# Editing a minibinder against a PadR-family regulator

The surface this binder covers is made mostly of helices, with neighboring strands and loops along one side. It offers a tyrosine ring, a pair of glutamates and many positively charged arginines. It belongs to a Pseudomonadota protein called Transcription regulator PadR N-terminal domain-containing protein.

Target sequence: MCALIRTQLMIDPALMQELRRGTLVLAVLSVLKQGEACGADVRVRLAQACLPIEEGALYPMLRRLESQSLLVSERRPEGSRLKRMYQLSEAGAAAHTAMFEQWRSFTESLVHLNGGNQ

The starting minibinder has 67 residues: SLAERIQRAHARGDWREFVRLFAELERRAEEAGASGETSSSDIADLDALEDMYPEKVEYYRRLRALQ

Folding the sequences together gives this model.
Amino acid sequence: MCALIRTQLMIDPALMQELRRGTLVLAVLSVLKQGEACGADVRVRLAQACLPIEEGALYPMLRRLESQSLLVSERRPEGSRLKRMYQLSEAGAAAHTAMFEQWRSFTESLVHLNGGNQ
Amino acid sequence: SLAERIQRAHARGDWREFVRLFAELERRAEEAGASGETSSSDIADLDALEDMYPEKVEYYRRLRALQ
């Protein structure tokens, strides 16, 4: 169970959404770095990592990332229907690496601003 | 967009509107596929809705197949 669910009741949800919004693209790329997935699986994995995303935000983001050539997708048969599977492109994997390193740098900066170790 | 209207109909529990709009999206996606449009937004929207509401879409399609 995600501890952040309880703390959200103490903080304006819009402020928490601003904080989360800055990480969601990186989070989606991180899920897909582990292997291909459909959108529903991405949602499940994000929720399990305490980074839930609304359906209305996820699918447009997946399409945008694909239009930027960071993801590729294909439709695959599953029983009597087709299921769209996403995976990182080579450019997407490179973008993930760069974004994760930048996120670590941001974290170090925020620790410093909060009086972290010298 | 048509997909957003379908999502809102789903959220309201408005089954008749969901069916009406979903059938229209299916029609448009079928037309796009027949014309060879590989990046059609209607096909992507259909895939997304099937992914979001698999049981509801399956139920609708089973009922339609009985008619």
């Amino acid at each position: 169970m995600c501890a952040l669910i309880r703390t959200q009741l103490m903080i304006d949800p819009a402020l928490m959404q601003e904080l989360r919004r800055g990480t969601l693209v990186l989070a989606v790329l991180s899920v897909l770095k582990q292997g291909e997935a459909c959108g529903a699986d991405v949602r499940v994995r994000l929720a399990q990592a305490c980074l839930p995303i609304e359906e209305g935000a996820l699918y447009p983001m997946l399409r945008r990332l694909e239009s930027q050539s960071l993801l590729v997708s294909e439709r695959r048969p599953e029983g009597s229907r087709l299921k769209r599977m996403y995976q990182l492109s080579e450019a997407g994997a490179a973008a993930h690496t760069a974004m994760f390193e930048q996120w670590r740098s941001f974290t170090e900066s925020l620790v410093h601003l909060n009086g972290g170790n010298q | 967009s048509l997909a957003e209207r379908i999502q809102r109909a789903h959220a309201r529990g408005d089954w008749r509107e969901f069916v009406r709009l979903f059938a229209e999206l299916e029609r448009r996606a079928e037309e796009a596929g027949a014309s060879g449009e590989t990046s059609s937004s209607d096909i992507a929207d259909l895939d997304a809705l099937e992914d979001m509401y698999p049981e509801k879409v399956e139920y609708y399609r089973r009922l339609r197949a009985l008619q």

All structures and binding outcomes here come from computation, not from experiment. Each design makes one edit to the parent, meaning the best design so far.

In the starting model, the binder's third helix does most of the touching. Its Asp45 forms a salt bridge with target Arg63, and its Asp47 does the same with target Arg75 and Arg84. Binder residues Ala48, Asp51 and Met52 gather around target Tyr59.

(1) Q: Does isoleucine in place of Thr38 strengthen or weaken the complex with the target? A: It does neither, by prediction. Position 38 lies in a binder loop, and in this pose neither residue keeps steady contact with the target, so the extra hydrocarbon seems to have nothing to rest on.

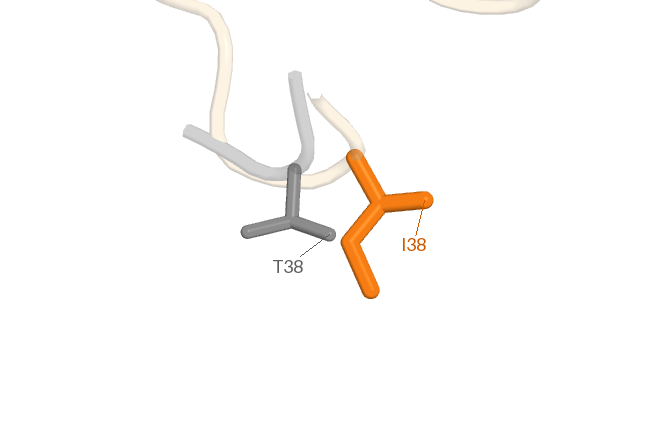
Isoleucine in place of Thr38, with the old side chain gray and the new one orange; target residues, blue in these close-ups, are too distant to be drawn here. Only one of the repeated predictions is pictured each time, with dashes for its possible hydrogen bonds; a bond that most other predictions lack is treated as absent in the text.

(2) Q: How would you describe the impact of alanine in place of Asp51 on binding? A: Negative, most likely, according to the model. From the third helix, Asp51 hydrogen-bonds to target Tyr59 and the backbone of target Ala40, and lies against both. Alanine's methyl group cannot make those bonds, which may be why the binder finds no reliable placement.

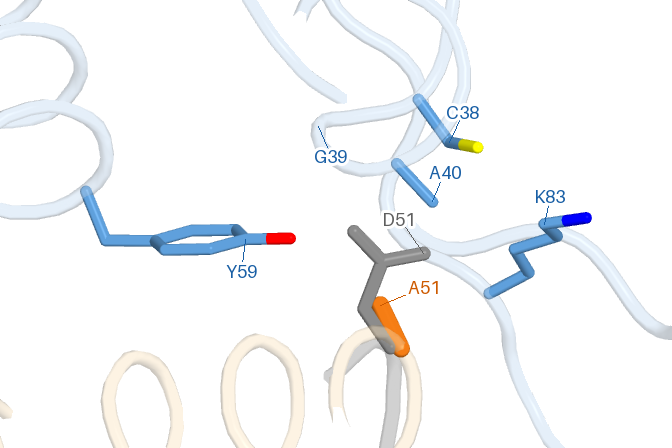
Alanine in place of Asp51, overlaid near target Cys38, Gly39, Ala40, Tyr59 and Lys83.

(3) Q: What's the binding verdict on tyrosine in place of Ile43? A: Very unfavorable: much weaker predicted binding. Ile43, also in the third helix, rests against target Arg75. With tyrosine, the model cannot dock the binder with confidence. The long, rigid ring may not fit where a compact branched chain does.

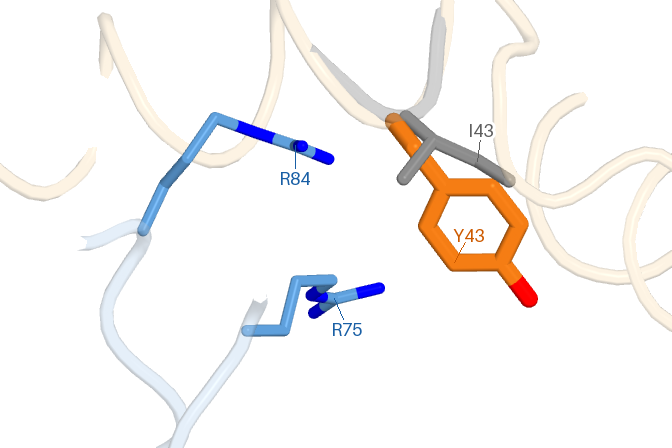
Tyrosine in place of Ile43, with target Arg75 and Arg84.

(4) Q: Does methionine in place of Ala48 strengthen or weaken the complex? A: It is predicted to strengthen it, and this design becomes the parent. Alanine on the third helix reaches only target Tyr59, while methionine reaches target Glu55 too. A flexible, nonpolar chain plausibly suits both the ring and the glutamate's carbon stem. The pose also shifts: binder Ile43 moves from target Arg75 to Arg63, binder Ala44 meets target Tyr59, and the backbone of binder Thr38 hydrogen-bonds to target Arg63. In exchange, binder Asp45 loses its salt bridge and binder Met52 leaves the tyrosine.

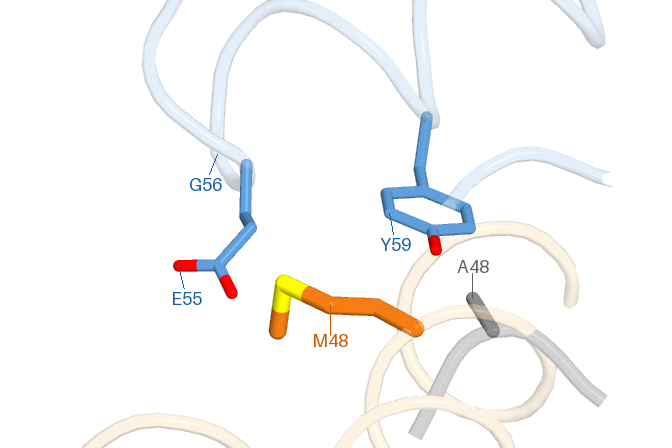
Methionine in place of Ala48, with target Glu55, Gly56 and Tyr59.

(5) Q: How would you describe the impact of glycine in place of Asp51? A: Negligible, the prediction suggests, so the aspartate stays. Its hydrogen bonds to target Ala40 and Tyr59 vanish, and glycine only grazes target Glu55 and Tyr59 in a different pose. That rearrangement may compensate, though these contacts don't show how. Alanine was tried here on another parent, so the two edits are not directly comparable.

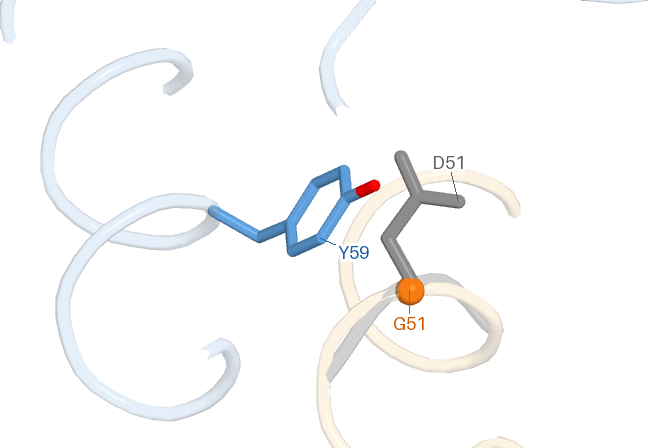
Glycine in place of Asp51, overlaid near target Tyr59.

(6) Q: What's the binding verdict on aspartate in place of Glu58? A: Indifferent: no real change is expected. Glu58, in the fourth helix, hydrogen-bonds to target Ser80 and forms a salt bridge with target Arg81. The shorter acid keeps the hydrogen bond and touches the arginine without the bridge, apparently an even trade. The parent keeps glutamate.

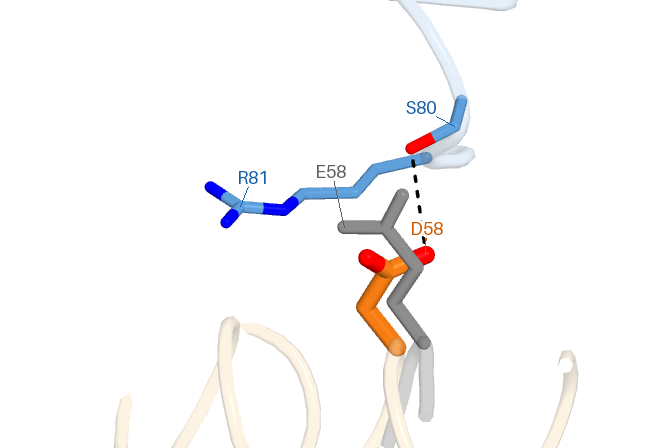
Aspartate in place of Glu58, with target Ser80 and Arg81.

(7) Q: Does leucine in place of Thr38 strengthen or weaken the complex? A: It weakens the modelled complex greatly. In this parent, Thr38 touches target Ser67 and bonds through its backbone to target Arg63, whereas leucine holds no lasting contact. The binder shifts, pulling its Ile43 off target Arg63 and its Ala44 off target Tyr59 and Pro60. Salt bridges form from binder Asp45 to target Arg63 and from binder Glu50 to target Arg81, but evidently do not repay the loss.

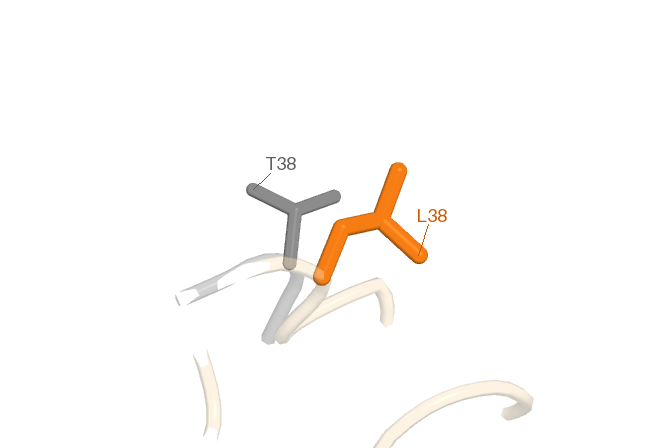
Leucine in place of Thr38, overlaid, with no target residue near enough to draw.

(8) Q: How would you describe the impact of tyrosine in place of Pro54? A: Strongly negative, by prediction. Pro54 starts the fourth helix and leans on target Arg81. With tyrosine, no dependable pose emerges. Proline's rigid ring often suits the start of a helix, so the edit may disturb local shape as well as add bulk.

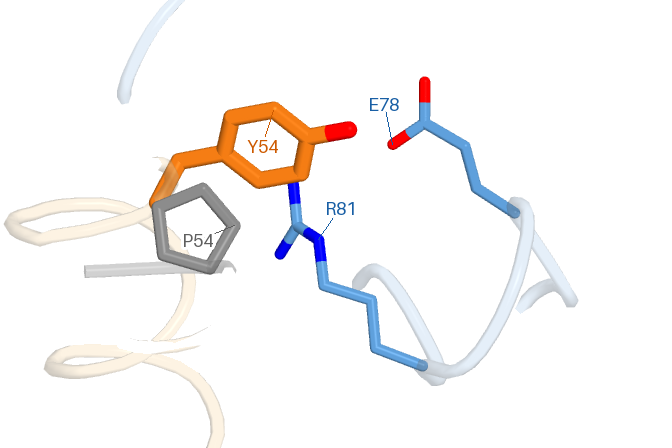
Tyrosine in place of Pro54, with target Glu78 and Arg81.

(9) Q: What's the binding verdict on tyrosine in place of Glu50? A: Unfavorable: far weaker computed binding. Glu50, on the third helix, pairs its charge with target Arg75, while neutral tyrosine merely brushes target Arg81 and Leu82. The pose moves, and binder Thr38 and Ile43 lose their hold on target Arg63 as binder Asp45 regains its bridge there. The acid at position 50 probably helps keep the helix aligned.

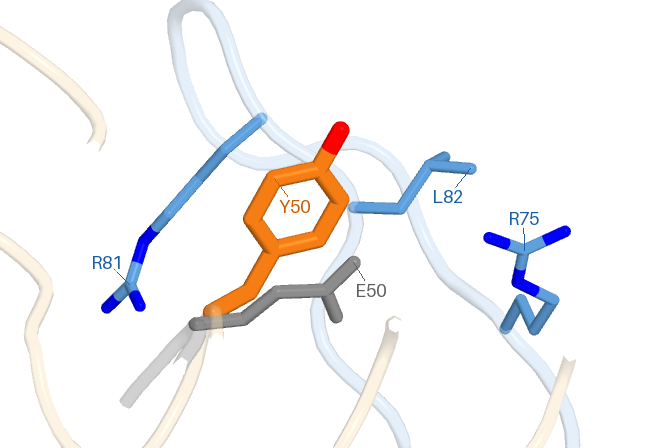
Tyrosine in place of Glu50, with target Arg75, Arg81 and Leu82.

(10) Q: Does glutamine in place of Ile43 strengthen or weaken the complex? A: It is expected to weaken it sharply. Ile43 now lies against target Arg63, and glutamine leaves the binder's placement uncertain. Arginine has a hydrocarbon stem below its charged tip, and a compact nonpolar partner may suit it better than a polar amide.

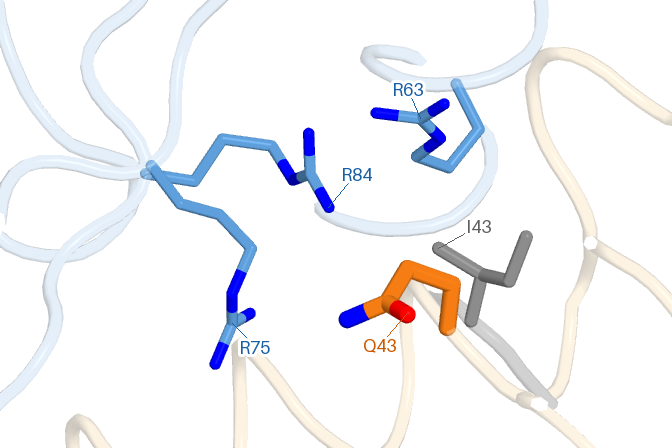
Glutamine in place of Ile43, overlaid near target Arg63, Arg75 and Arg84.

(11) Q: How would you describe the impact of aspartate in place of Ser39? A: Positive, the model suggests, and the edit joins Met48 in the parent. Serine in this loop only skims target Arg63, Arg64 and Ser67, while aspartate settles against the last two. A negative charge plausibly suits this arginine-rich patch, although no salt bridge appears.

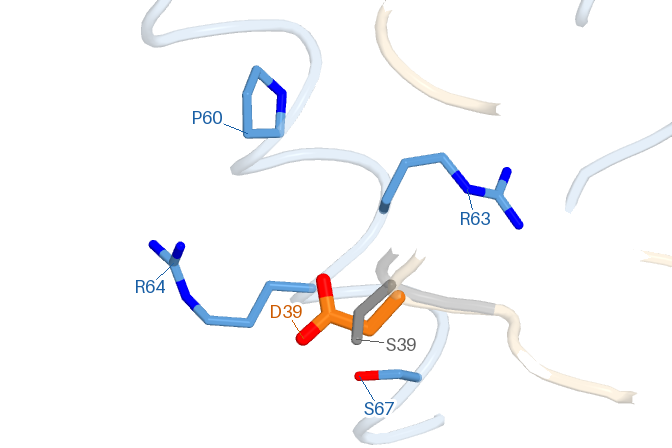
Aspartate in place of Ser39, with target Pro60, Arg63, Arg64 and Ser67.

(12) Q: What's the binding verdict on tryptophan in place of Pro54? A: Unfavorable: predicted binding falls steeply. Proline's contact with target Arg81 gives way to a complex with no trustworthy pose. Aromatic rings can stack on arginine, but both rings tried here fare badly, suggesting that proline's size or backbone shape matters more.

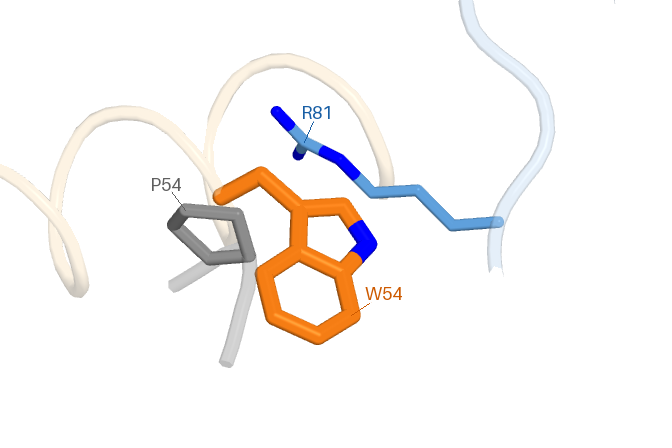
Tryptophan in place of Pro54, with target Arg81.

(13) Q: Does proline in place of Thr38 strengthen or weaken the complex? A: It weakens it, by prediction. The backbone hydrogen bond to target Arg63 survives, but the contact with target Ser67 goes, and binder Asp39 loses target Arg64. Proline may stiffen the loop into a less fitting shape.

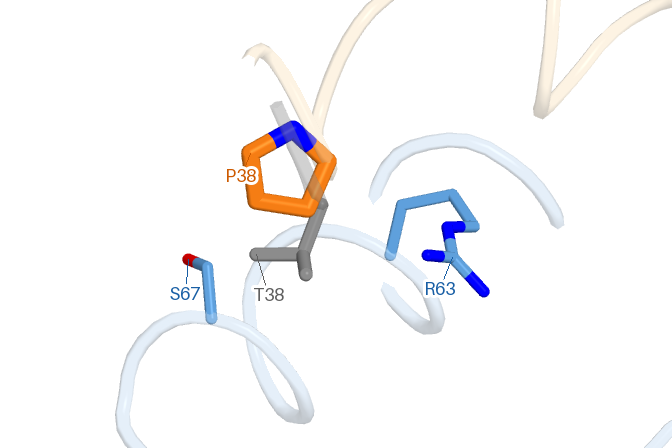
Proline in place of Thr38, with target Arg63 and Ser67.

(14) Q: How would you describe the impact of leucine in place of Ala44? A: Most likely negative, as modelled. Ala44, on the third helix, nestles against target Tyr59 and Pro60. Leucine instead meets target Arg63 and Arg84, with a backbone hydrogen bond to the former. In the shifted pose, binder Thr38 loses both its contacts and binder Asp39 leaves target Arg64. The parent's pose seems to need a small residue here.

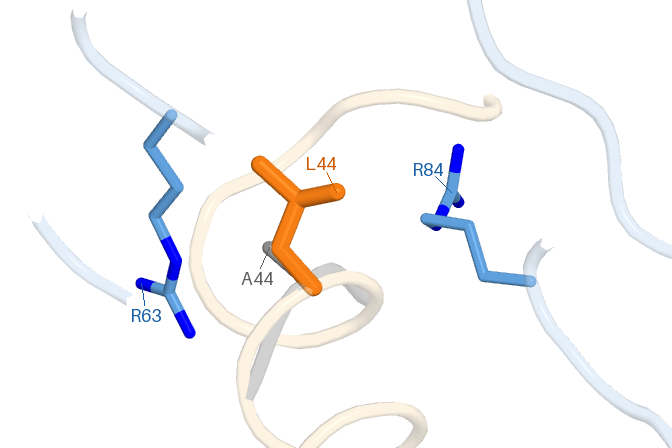
Leucine in place of Ala44, overlaid near target Arg63 and Arg84.

(15) Q: What's the binding verdict on tyrosine in place of Glu50, now that the parent carries Asp39? A: Unfavorable again: much weaker binding is predicted. Tyrosine does rest on target Arg81 this time, but the salt bridge to target Arg75 is gone. The binder slides and its Thr38 and Asp39 lose contacts, reinforcing the idea that the acid steadies the pose.

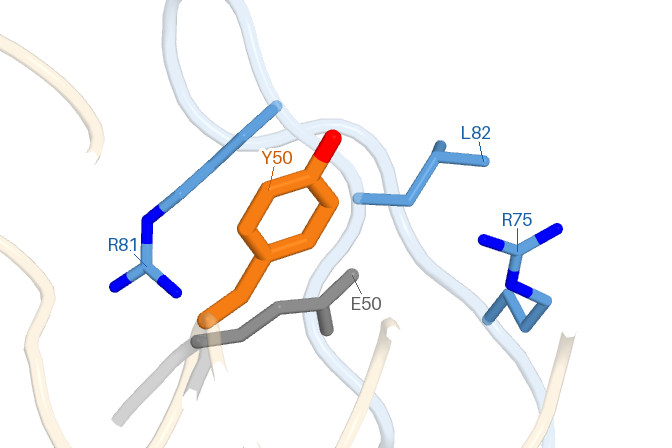
Tyrosine in place of Glu50, beside target Arg75, Arg81 and Leu82.

(16) Q: Does valine in place of Met48 strengthen or weaken the complex? A: It weakens the predicted complex by a wide margin. Methionine spans target Glu55 and Tyr59, while the valine design cannot be placed reliably. Valine is also nonpolar, but it is short, branched next to the backbone and less at home in a helix, so reach and shape probably count.

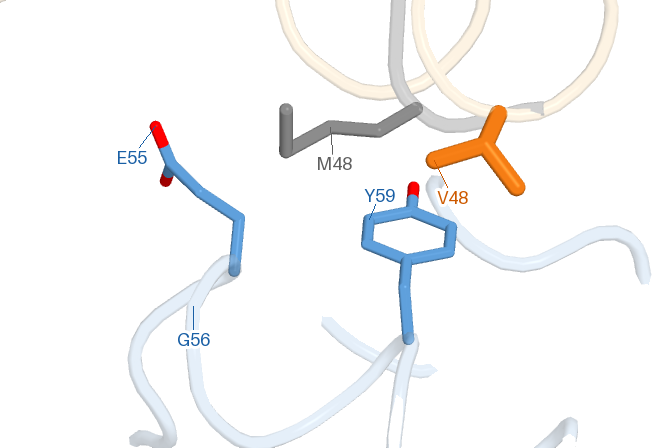
Valine in place of Met48, with target Glu55, Gly56 and Tyr59.

(17) Q: How would you describe the impact of isoleucine in place of Thr38 on this parent? A: Positive, by prediction, and the edit is carried forward. Isoleucine keeps the backbone bond to target Arg63 and the contact with target Ser67, and adds one with target Glu66. The same edit was neutral in design 1, presumably because the loop was not yet seated on the target. Like threonine, and unlike leucine or proline, isoleucine branches at its first side-chain carbon, which may preserve the loop's shape.

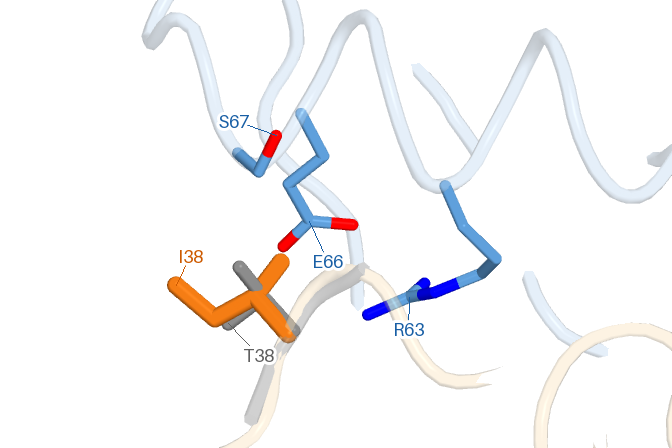
Isoleucine in place of Thr38, with target Arg63, Glu66 and Ser67.

(18) Q: What's the binding verdict on valine in place of Glu58? A: Unfavorable: weaker binding is expected. Valine still touches target Ser80 and Arg81 but makes neither the hydrogen bond nor the salt bridge, and binder Asp39 loses target Arg64. Since aspartate was tolerated, this position appears to prefer an acidic group.

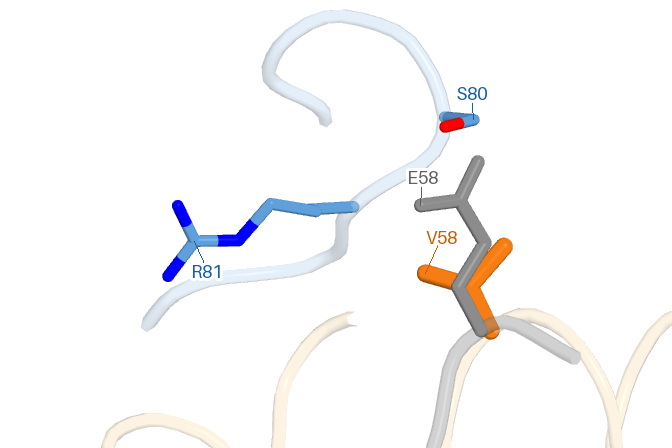
Valine in place of Glu58, with target Ser80 and Arg81.

The best design overall is design 17, with isoleucine in place of Thr38, aspartate in place of Ser39 and methionine in place of Ala48. Its predicted binding is far better than the start's, and its interface is modelled with confidence.

Final sequence: SLAERIQRAHARGDWREFVRLFAELERRAEEAGASGEIDSSDIADLDMLEDMYPEKVEYYRRLRALQ

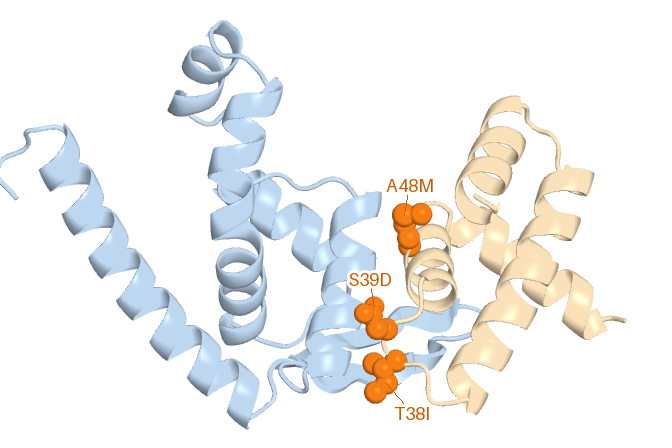
The whole final complex, with the target pale blue, the binder pale orange and the side chains that differ from the start as orange spheres.

So what does this target want? The predictions favor a helix seated on target Tyr59, with a long, flexible, nonpolar side chain at binder position 48, a small one at 44, and a compact nonpolar one at 43 against target Arg63. Once the binder's loop is seated, they favor isoleucine at 38 and aspartate at 39.

They also favor acids facing the target's arginines: binder Glu50 for target Arg75, and an acid at binder position 58 for target Ser80 and Arg81. Binder Asp47 bridges target Arg75 and Arg84, though no edit tests it. Binder Asp51 hydrogen-bonds to target Ala40 and Tyr59, but the glycine design suggests another pose can do without it.

The predictions disfavor aromatic rings at binder positions 43, 50 and 54, glutamine at 43, alanine at 51, valine at 48 or 58, leucine at 38 or 44, and proline at 38. Nor is every salt bridge worth having: the one from binder Asp45 to target Arg63 returns in several poorer designs. The favored pose gives that arginine to the binder's Ile43 and loop backbone instead.